Student: The target is the DUF309 domain-containing protein from a Leptospiraceae bacterium.

Target sequence: MQGGDQSPIPRPSPFELERFARAINAQQFYEAHEILEEAWIALGRPRPSFVQGLVQLAAGLEQLKRNNTFGARTLTQRGLENCSLDPSGLPGPAYRFLQEMKEYAEAGFQGPYPEIRHETSSD

Starting nanobody: QVQLVESGGGLVQAGGSLRLSCAVSGRTSDIVLMGWFRQAPGKEREFVATIGRSSDTTLYADSVKGRFTISRDTAKNMVFLQMNSLKIEDTALYYCAVRGVGTRLSATSPKGYAYWGQGTQVTVSS

Modelled complex:
């Protein structure tokens, strides 16, 4: 019996997640990283957490933009692992972003940067 | 497909220790977390611990924190559970399981894990 007595999972605000998504889609990965790193710090730097995971994914894309594929791969894998601990609170677009990042890394970071795509209905 | 084989279970006195092993084979590229669950007779499977496939990201159930340690050997595709200070209530069939990113379920939910071993019995006696 789990009766809805699950401990709160630290989460960024919807506003912070929207700012993150805009920065990712503009390929401003350093800015995306900063947005959620500030949120992560304000939450007390929870480790592990999906917020830390999203910070790591943005950092991975920034490393890729700087031509550091080894760093990008390392950060992406860590980010995917942390996000997978409790993806239940992620909005649909953020969850699909995880799947796209995994596929992108498996393909050797080939093709256009992943984006956080909006749903056709409100998420 | 992925196959998991657990070993290391057995009978142990309360306060004792056991080390469980899980060999993971097959198509492992999609795995992001590897974990242990347990099921006592008449109860639902419950989460014990999980570890990242390639990092030391870990999560433990409150009931085992400080007593159990999950670890892995990436080169051998093995996952381990060191169980110390065992209690009678730790008696259960222990399962190894793995998951990818294909679900929104928490790492603590058995429904989020795609592949399972057959289990290894741990019995703790007084």
């Amino acid at each position: 019996m789990q009766g809805g007595d699950q401990s709160p999972i630290p989460r960024p605000s919807p506003f912070e997640l929207e700012r993150f998504a805009r920065a990712i889609n503009a390929q401003q990965f350093y800015e995306a990283h900063e947005i959620l790193e500030e949120a992560w710090i304000a939450l007390g730097r929870p480790r592990p957490s999906f917020v830390q995971g999203l910070v790591q994914l943005a950092a991975g894309l920034e490393q890729l933009k700087r031509n550091n594929t080894f760093g990008a791969r390392t950060l992406t894998q860590r980010g995917l692992e942390n996000c997978s601990l409790d993806p239940s609170g992620l909005p649909g677009p953020a969850y699909r972003f995880l799947q796209e990042m995994k596929e992108y890394a498996e393909a050797g970071f080939q093709g256009p940067y992943p984006e956080i795509r909006h749903e056709t209905s409100s998420d | 497909q992925v196959q998991l084989v657990e070993s290391g279970g057995g009978l142990v006195q309360a306060g004792g220790s056991l080390r469980l092993s899980c060999a993971v084979s097959g198509r492992t590229s999609d795995i992001v977390l590897m974990g242990w669950f347990r099921q006592a007779p008449g109860k639902e499977r419950e989460f014990v611990a999980t570890i990242g496939r390639s990092s030391d990201t870990t999560l433990y159930a409150d009931s085992v924190k400080g007593r159990f340690t999950i670890s892995r050997d990436t080169a051998k595709n093995m996952v381990f559970l060191q169980m110390n200070s065992l209690k009678i209530e730790d008696t259960a069939l222990y399962y190894c399981a793995v998951r990818g990113v294909g679900t929104r379920l928490s790492a603590t939910s058995p429904k989020g894990y795609a592949y399972w071993g057959q289990g290894t019995q741990v019995t703790v006696s007084s």

Tutor: All structures and binding effects here are predicted by computation, not measured.

Student: The first step is L105F, in the binder's CDR3, where leucine only grazes target P87. What happens?

Tutor: It is predicted to strengthen binding and becomes the working design. F105 also just grazes P87, so its contacts don't explain the gain. Elsewhere, binder L33 and T57 gain packing against target E81 and N82, while binder D30 loses its salt bridge to target K102.

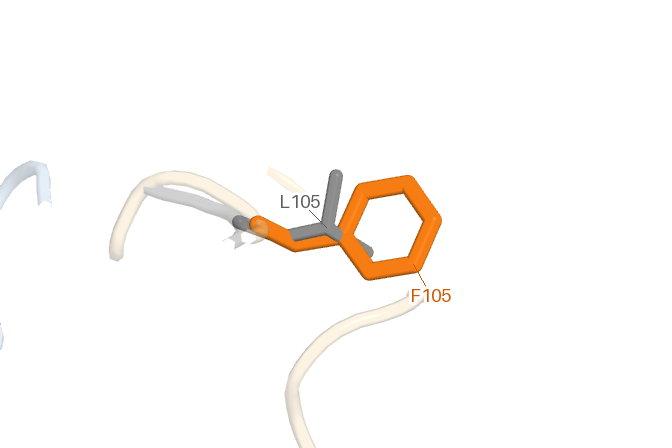
L105F, with the old side chain gray and the new one orange; target residues, blue in close-ups, are too distant to appear here. The close-ups each come from a single predicted structure, whose polar contacts are dashed; only those that persist from model to model count as bonds in the text.

Student: What about D30N in CDR1? The aspartate sits near the like charge of target E106.

Tutor: The prediction is essentially unchanged, so D30 stays. N30 only brushes target K102 and E106, suggesting that the repulsion costs little.

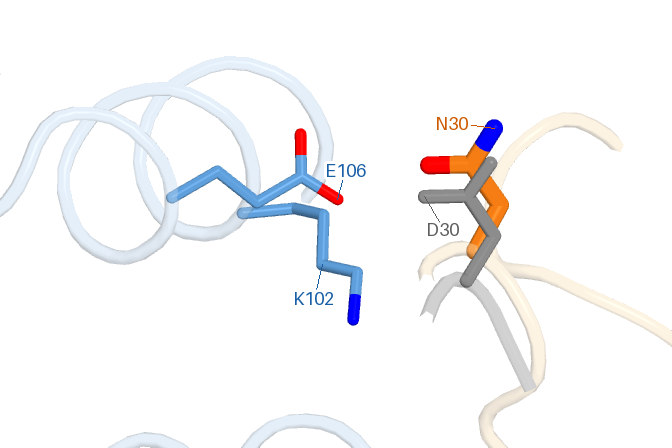
D30N with target K102 and E106.

Student: In CDR3, R99 rests against target S84 and hydrogen-bonds to its backbone. How does R99Q fare?

Tutor: It is predicted to destabilize the complex severely, and is dropped. No reliable binding arrangement emerges. Glutamine may be too short to replace arginine's bond.

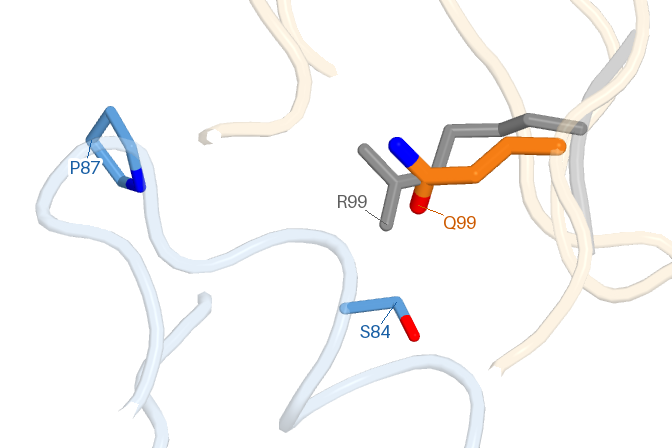
R99Q with target S84 and P87.

Student: And T57H? This CDR2 threonine hydrogen-bonds to target N82 and packs against N82 and L85.

Tutor: That comes out far behind in the prediction, so T57 remains. The binder cannot be placed with confidence; perhaps the ring is too bulky against this target helix.

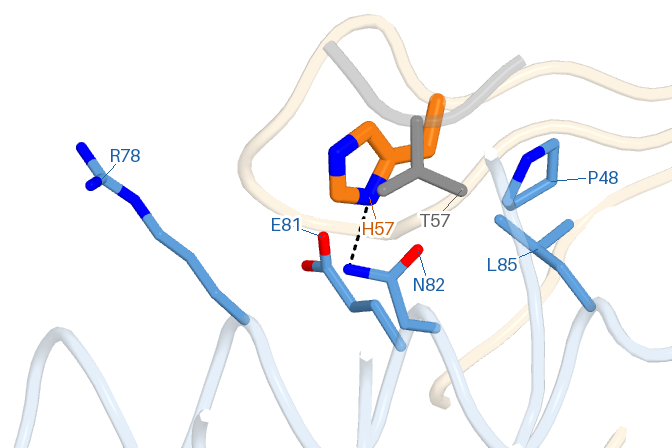
T57H with target P48, R78, E81, N82 and L85.

Student: Also in CDR2, G52 lightly touches target E81. What does G52Y do?

Tutor: It is expected to hurt badly, and glycine stays. There is no trustworthy structure to inspect, but a position with no side chain may lack room for one.

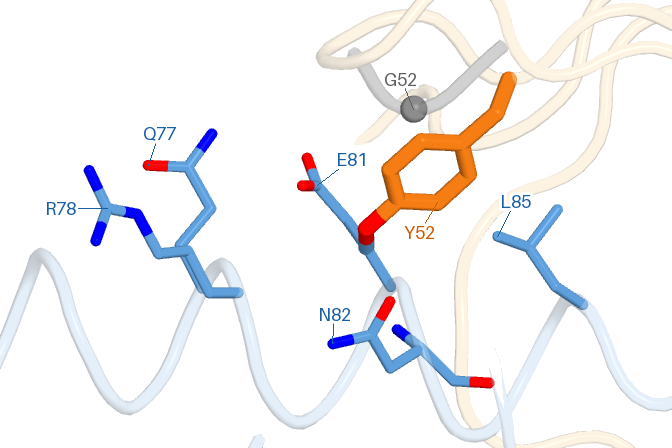
G52Y with target Q77, R78, E81, N82 and L85.

Student: T103 in CDR3 has a backbone hydrogen bond with target Y95. What about T103Y?

Tutor: This mutation is predicted to weaken binding and is set aside. Y103 hardly meets Y95, and binder T57 loses its bond to target N82. Binder D30 regains its salt bridge and V101 reaches target L98, apparently without compensating. The ring may be too large for this part of the loop.

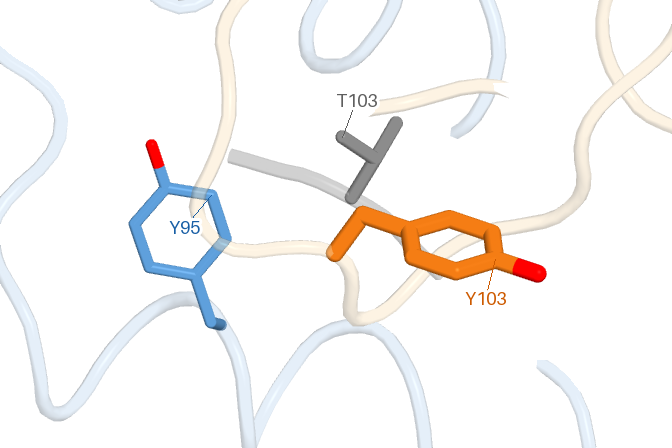
T103Y with target Y95.

Student: Further along, A107 lies against target L85, and their backbones share a hydrogen bond. How does A107T do?

Tutor: It falls far behind in the prediction, leaving A107 in place. No convincing complex is found. A branched side chain plausibly prevents the backbones from approaching.

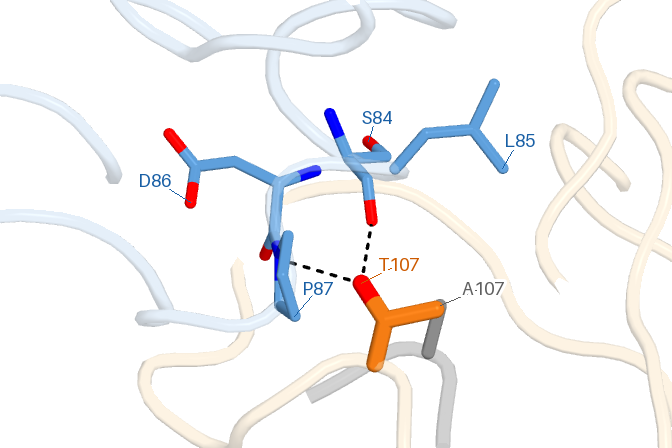
A107T with target S84, L85, D86 and P87.

Student: R104 in CDR3 hydrogen-bonds to the backbones of target S88 and L90 and leans on Y95. What follows from R104T?

Tutor: It is predicted to destabilize the complex, so arginine is retained. T104 still contacts Y95 but makes neither bond, and binder T103 loses its bond to Y95, among other shifts. Arginine's reach probably helps anchor the loop.

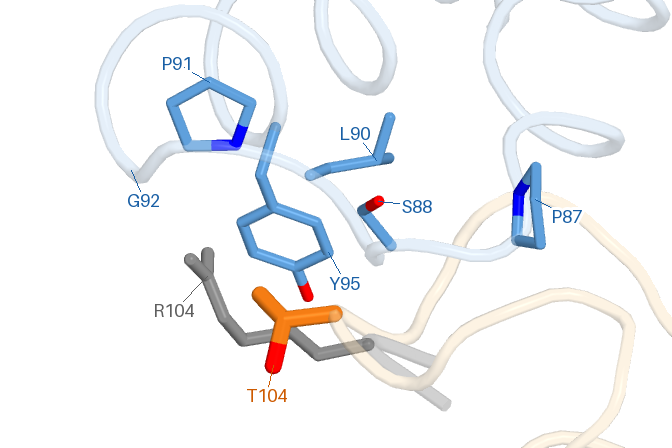
R104T with target residues including S88, L90 and Y95.

Student: Back in CDR2, S54 makes backbone and side-chain hydrogen bonds with target E81. And S54T?

Tutor: It comes out level in the prediction, and the working design keeps serine. T54 preserves both bonds and adds packing against target Q77. The shared hydroxyl seems to matter more than the added methyl.

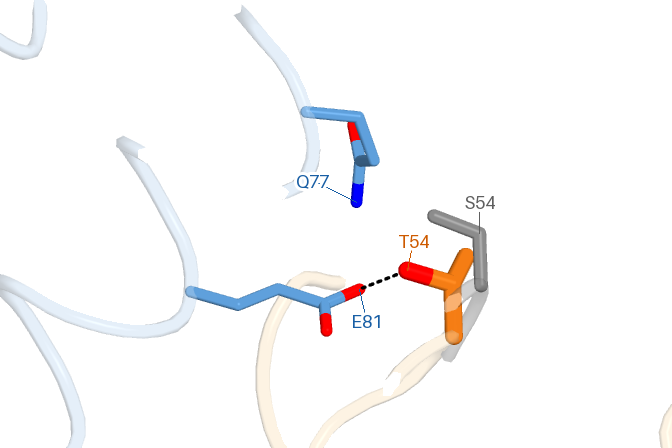
S54T with target Q77 and E81.

Student: The next step is S106G in CDR3. The serine hydrogen-bonds to the backbone of target L85 and sits against D86.

Tutor: This is expected to help, and it joins L105F in the working design. G106 only skims target residues D86 through G89. Binder S54 gains a hydrogen bond to target Q77 and binder D30 recovers its salt bridge, though binder S29 and T57 lose hydrogen bonds. Glycine may let the loop settle more comfortably.

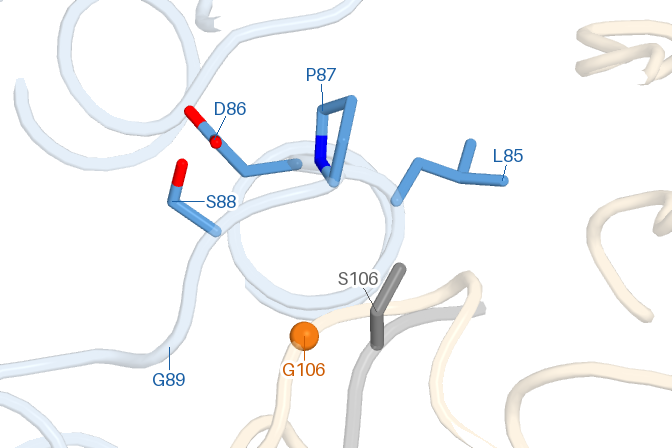
S106G with target L85 through G89.

Student: L33 in CDR1 nestles against target S84 and L85. What about L33A?

Tutor: Predicted binding is about the same, so L33 stays. A33 scarcely reaches L85, but binder R99 and R104 gain bonds to the backbones of target S84 and L90, possibly offsetting the lost packing.

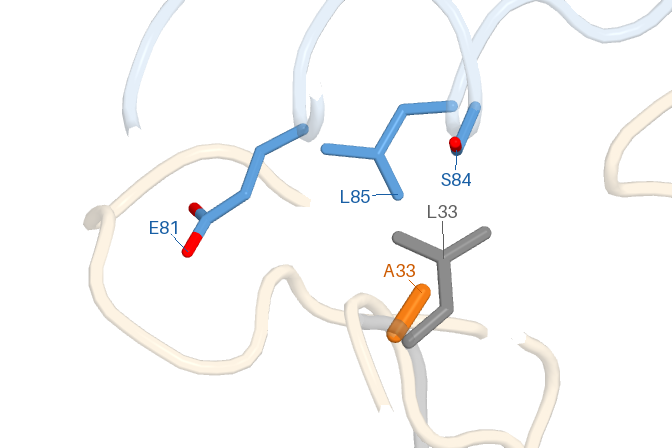
L33A with target E81, S84 and L85.

Student: And G106N, replacing the glycine that skims target D86 through G89?

Tutor: It is predicted to weaken binding and is not kept. N106 makes only faint contacts, binder A107 loses its backbone bond with target D86, and binder T108 comes off target P87. As with serine, a side chain here may constrain the loop.

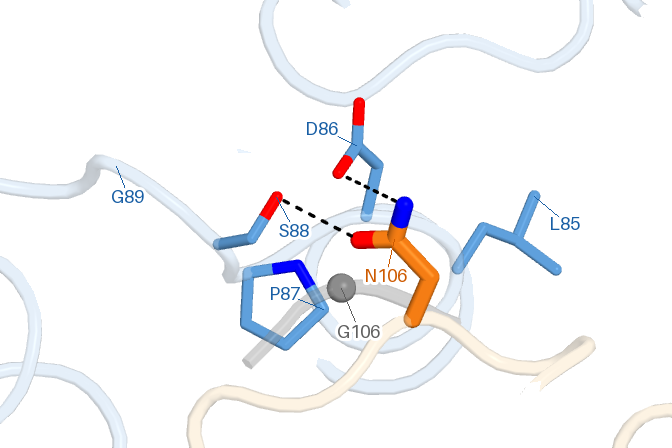
G106N with target L85 through G89.

Student: G52 still has only a glancing contact with target E81. How does G52N fare?

Tutor: It comes out far behind in the prediction, so G52 remains. N52 presses against target E81 and L85, while binder S55 loses its bonds to E81. Together with tyrosine, this suggests that added bulk displaces CDR2.

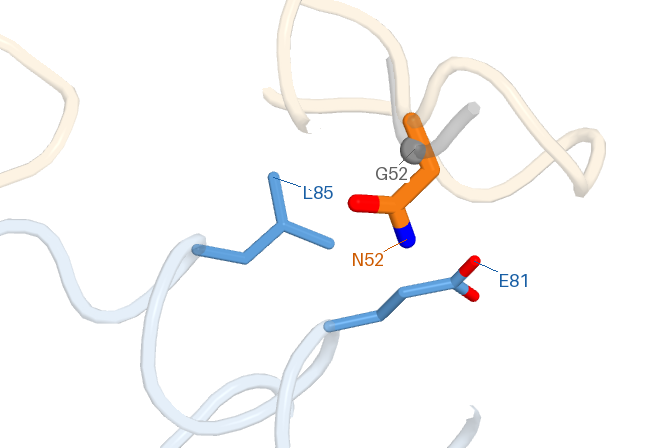
G52N with target E81 and L85.

Student: T57 now rests on target P48 and L85. What does T57Y do?

Tutor: It is predicted to weaken binding greatly and is discarded. The binder's placement is too uncertain to read contacts from. Like histidine, tyrosine probably overfills the space.

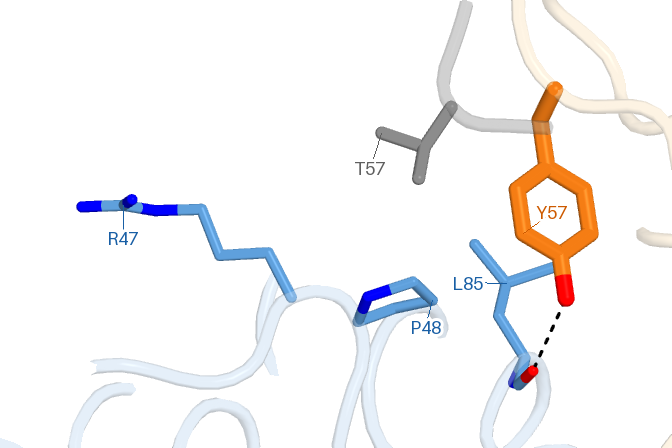
T57Y with target R47, P48 and L85.

Student: T103 now shares a backbone-to-backbone hydrogen bond with target L90. What about T103G?

Tutor: That is predicted to stabilize the complex, and it enters the working design. G103 keeps the same bond, so contacts don't explain the gain. Given the tyrosine result, a small, flexible residue may suit this position.

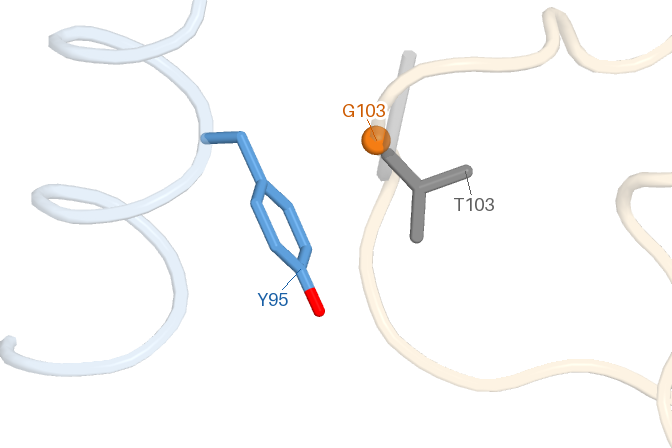
T103G with target Y95.

Student: Which design is best overall?

Tutor: The one carrying T103G, L105F and S106G, which comes out far ahead of the start in the prediction, with a confidently modelled interface.

Final sequence: QVQLVESGGGLVQAGGSLRLSCAVSGRTSDIVLMGWFRQAPGKEREFVATIGRSSDTTLYADSVKGRFTISRDTAKNMVFLQMNSLKIEDTALYYCAVRGVGGRFGATSPKGYAYWGQGTQVTVSS

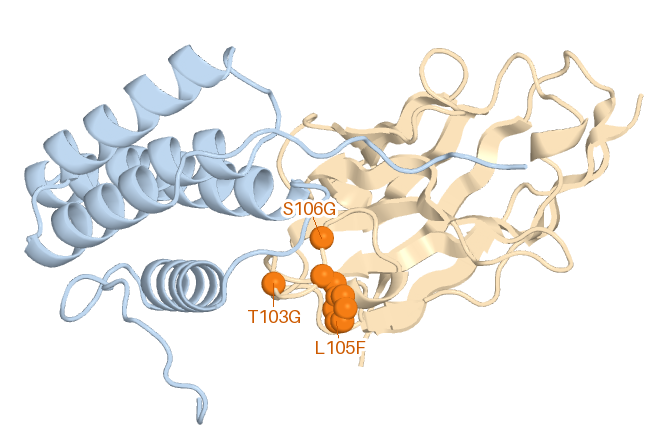
The final complex, with the target pale blue, the binder pale orange, and T103G, L105F and S106G as orange spheres.

Student: So what does this target want from a binder?

Tutor: The predictions favor a compact CDR2 against the target helix bearing Q77, E81 and L85: glycine at binder position 52, small hydroxyl side chains at 54 and 55 to bond with E81, and threonine at 57.

In CDR3, they favor glycine at 103 and 106 and alanine at 107, probably so the backbone can lie close to the target loop from D86 to L90. Arginine is preferred at 99 and 104, and phenylalanine at 105 for reasons the contacts leave unclear. Binder V101 packs against target L98, Q99 and K102, though no mutation tests it.

The predictions argue against rings at 57 or 103, added bulk at 52, 106 or 107, and shorter replacements for either arginine.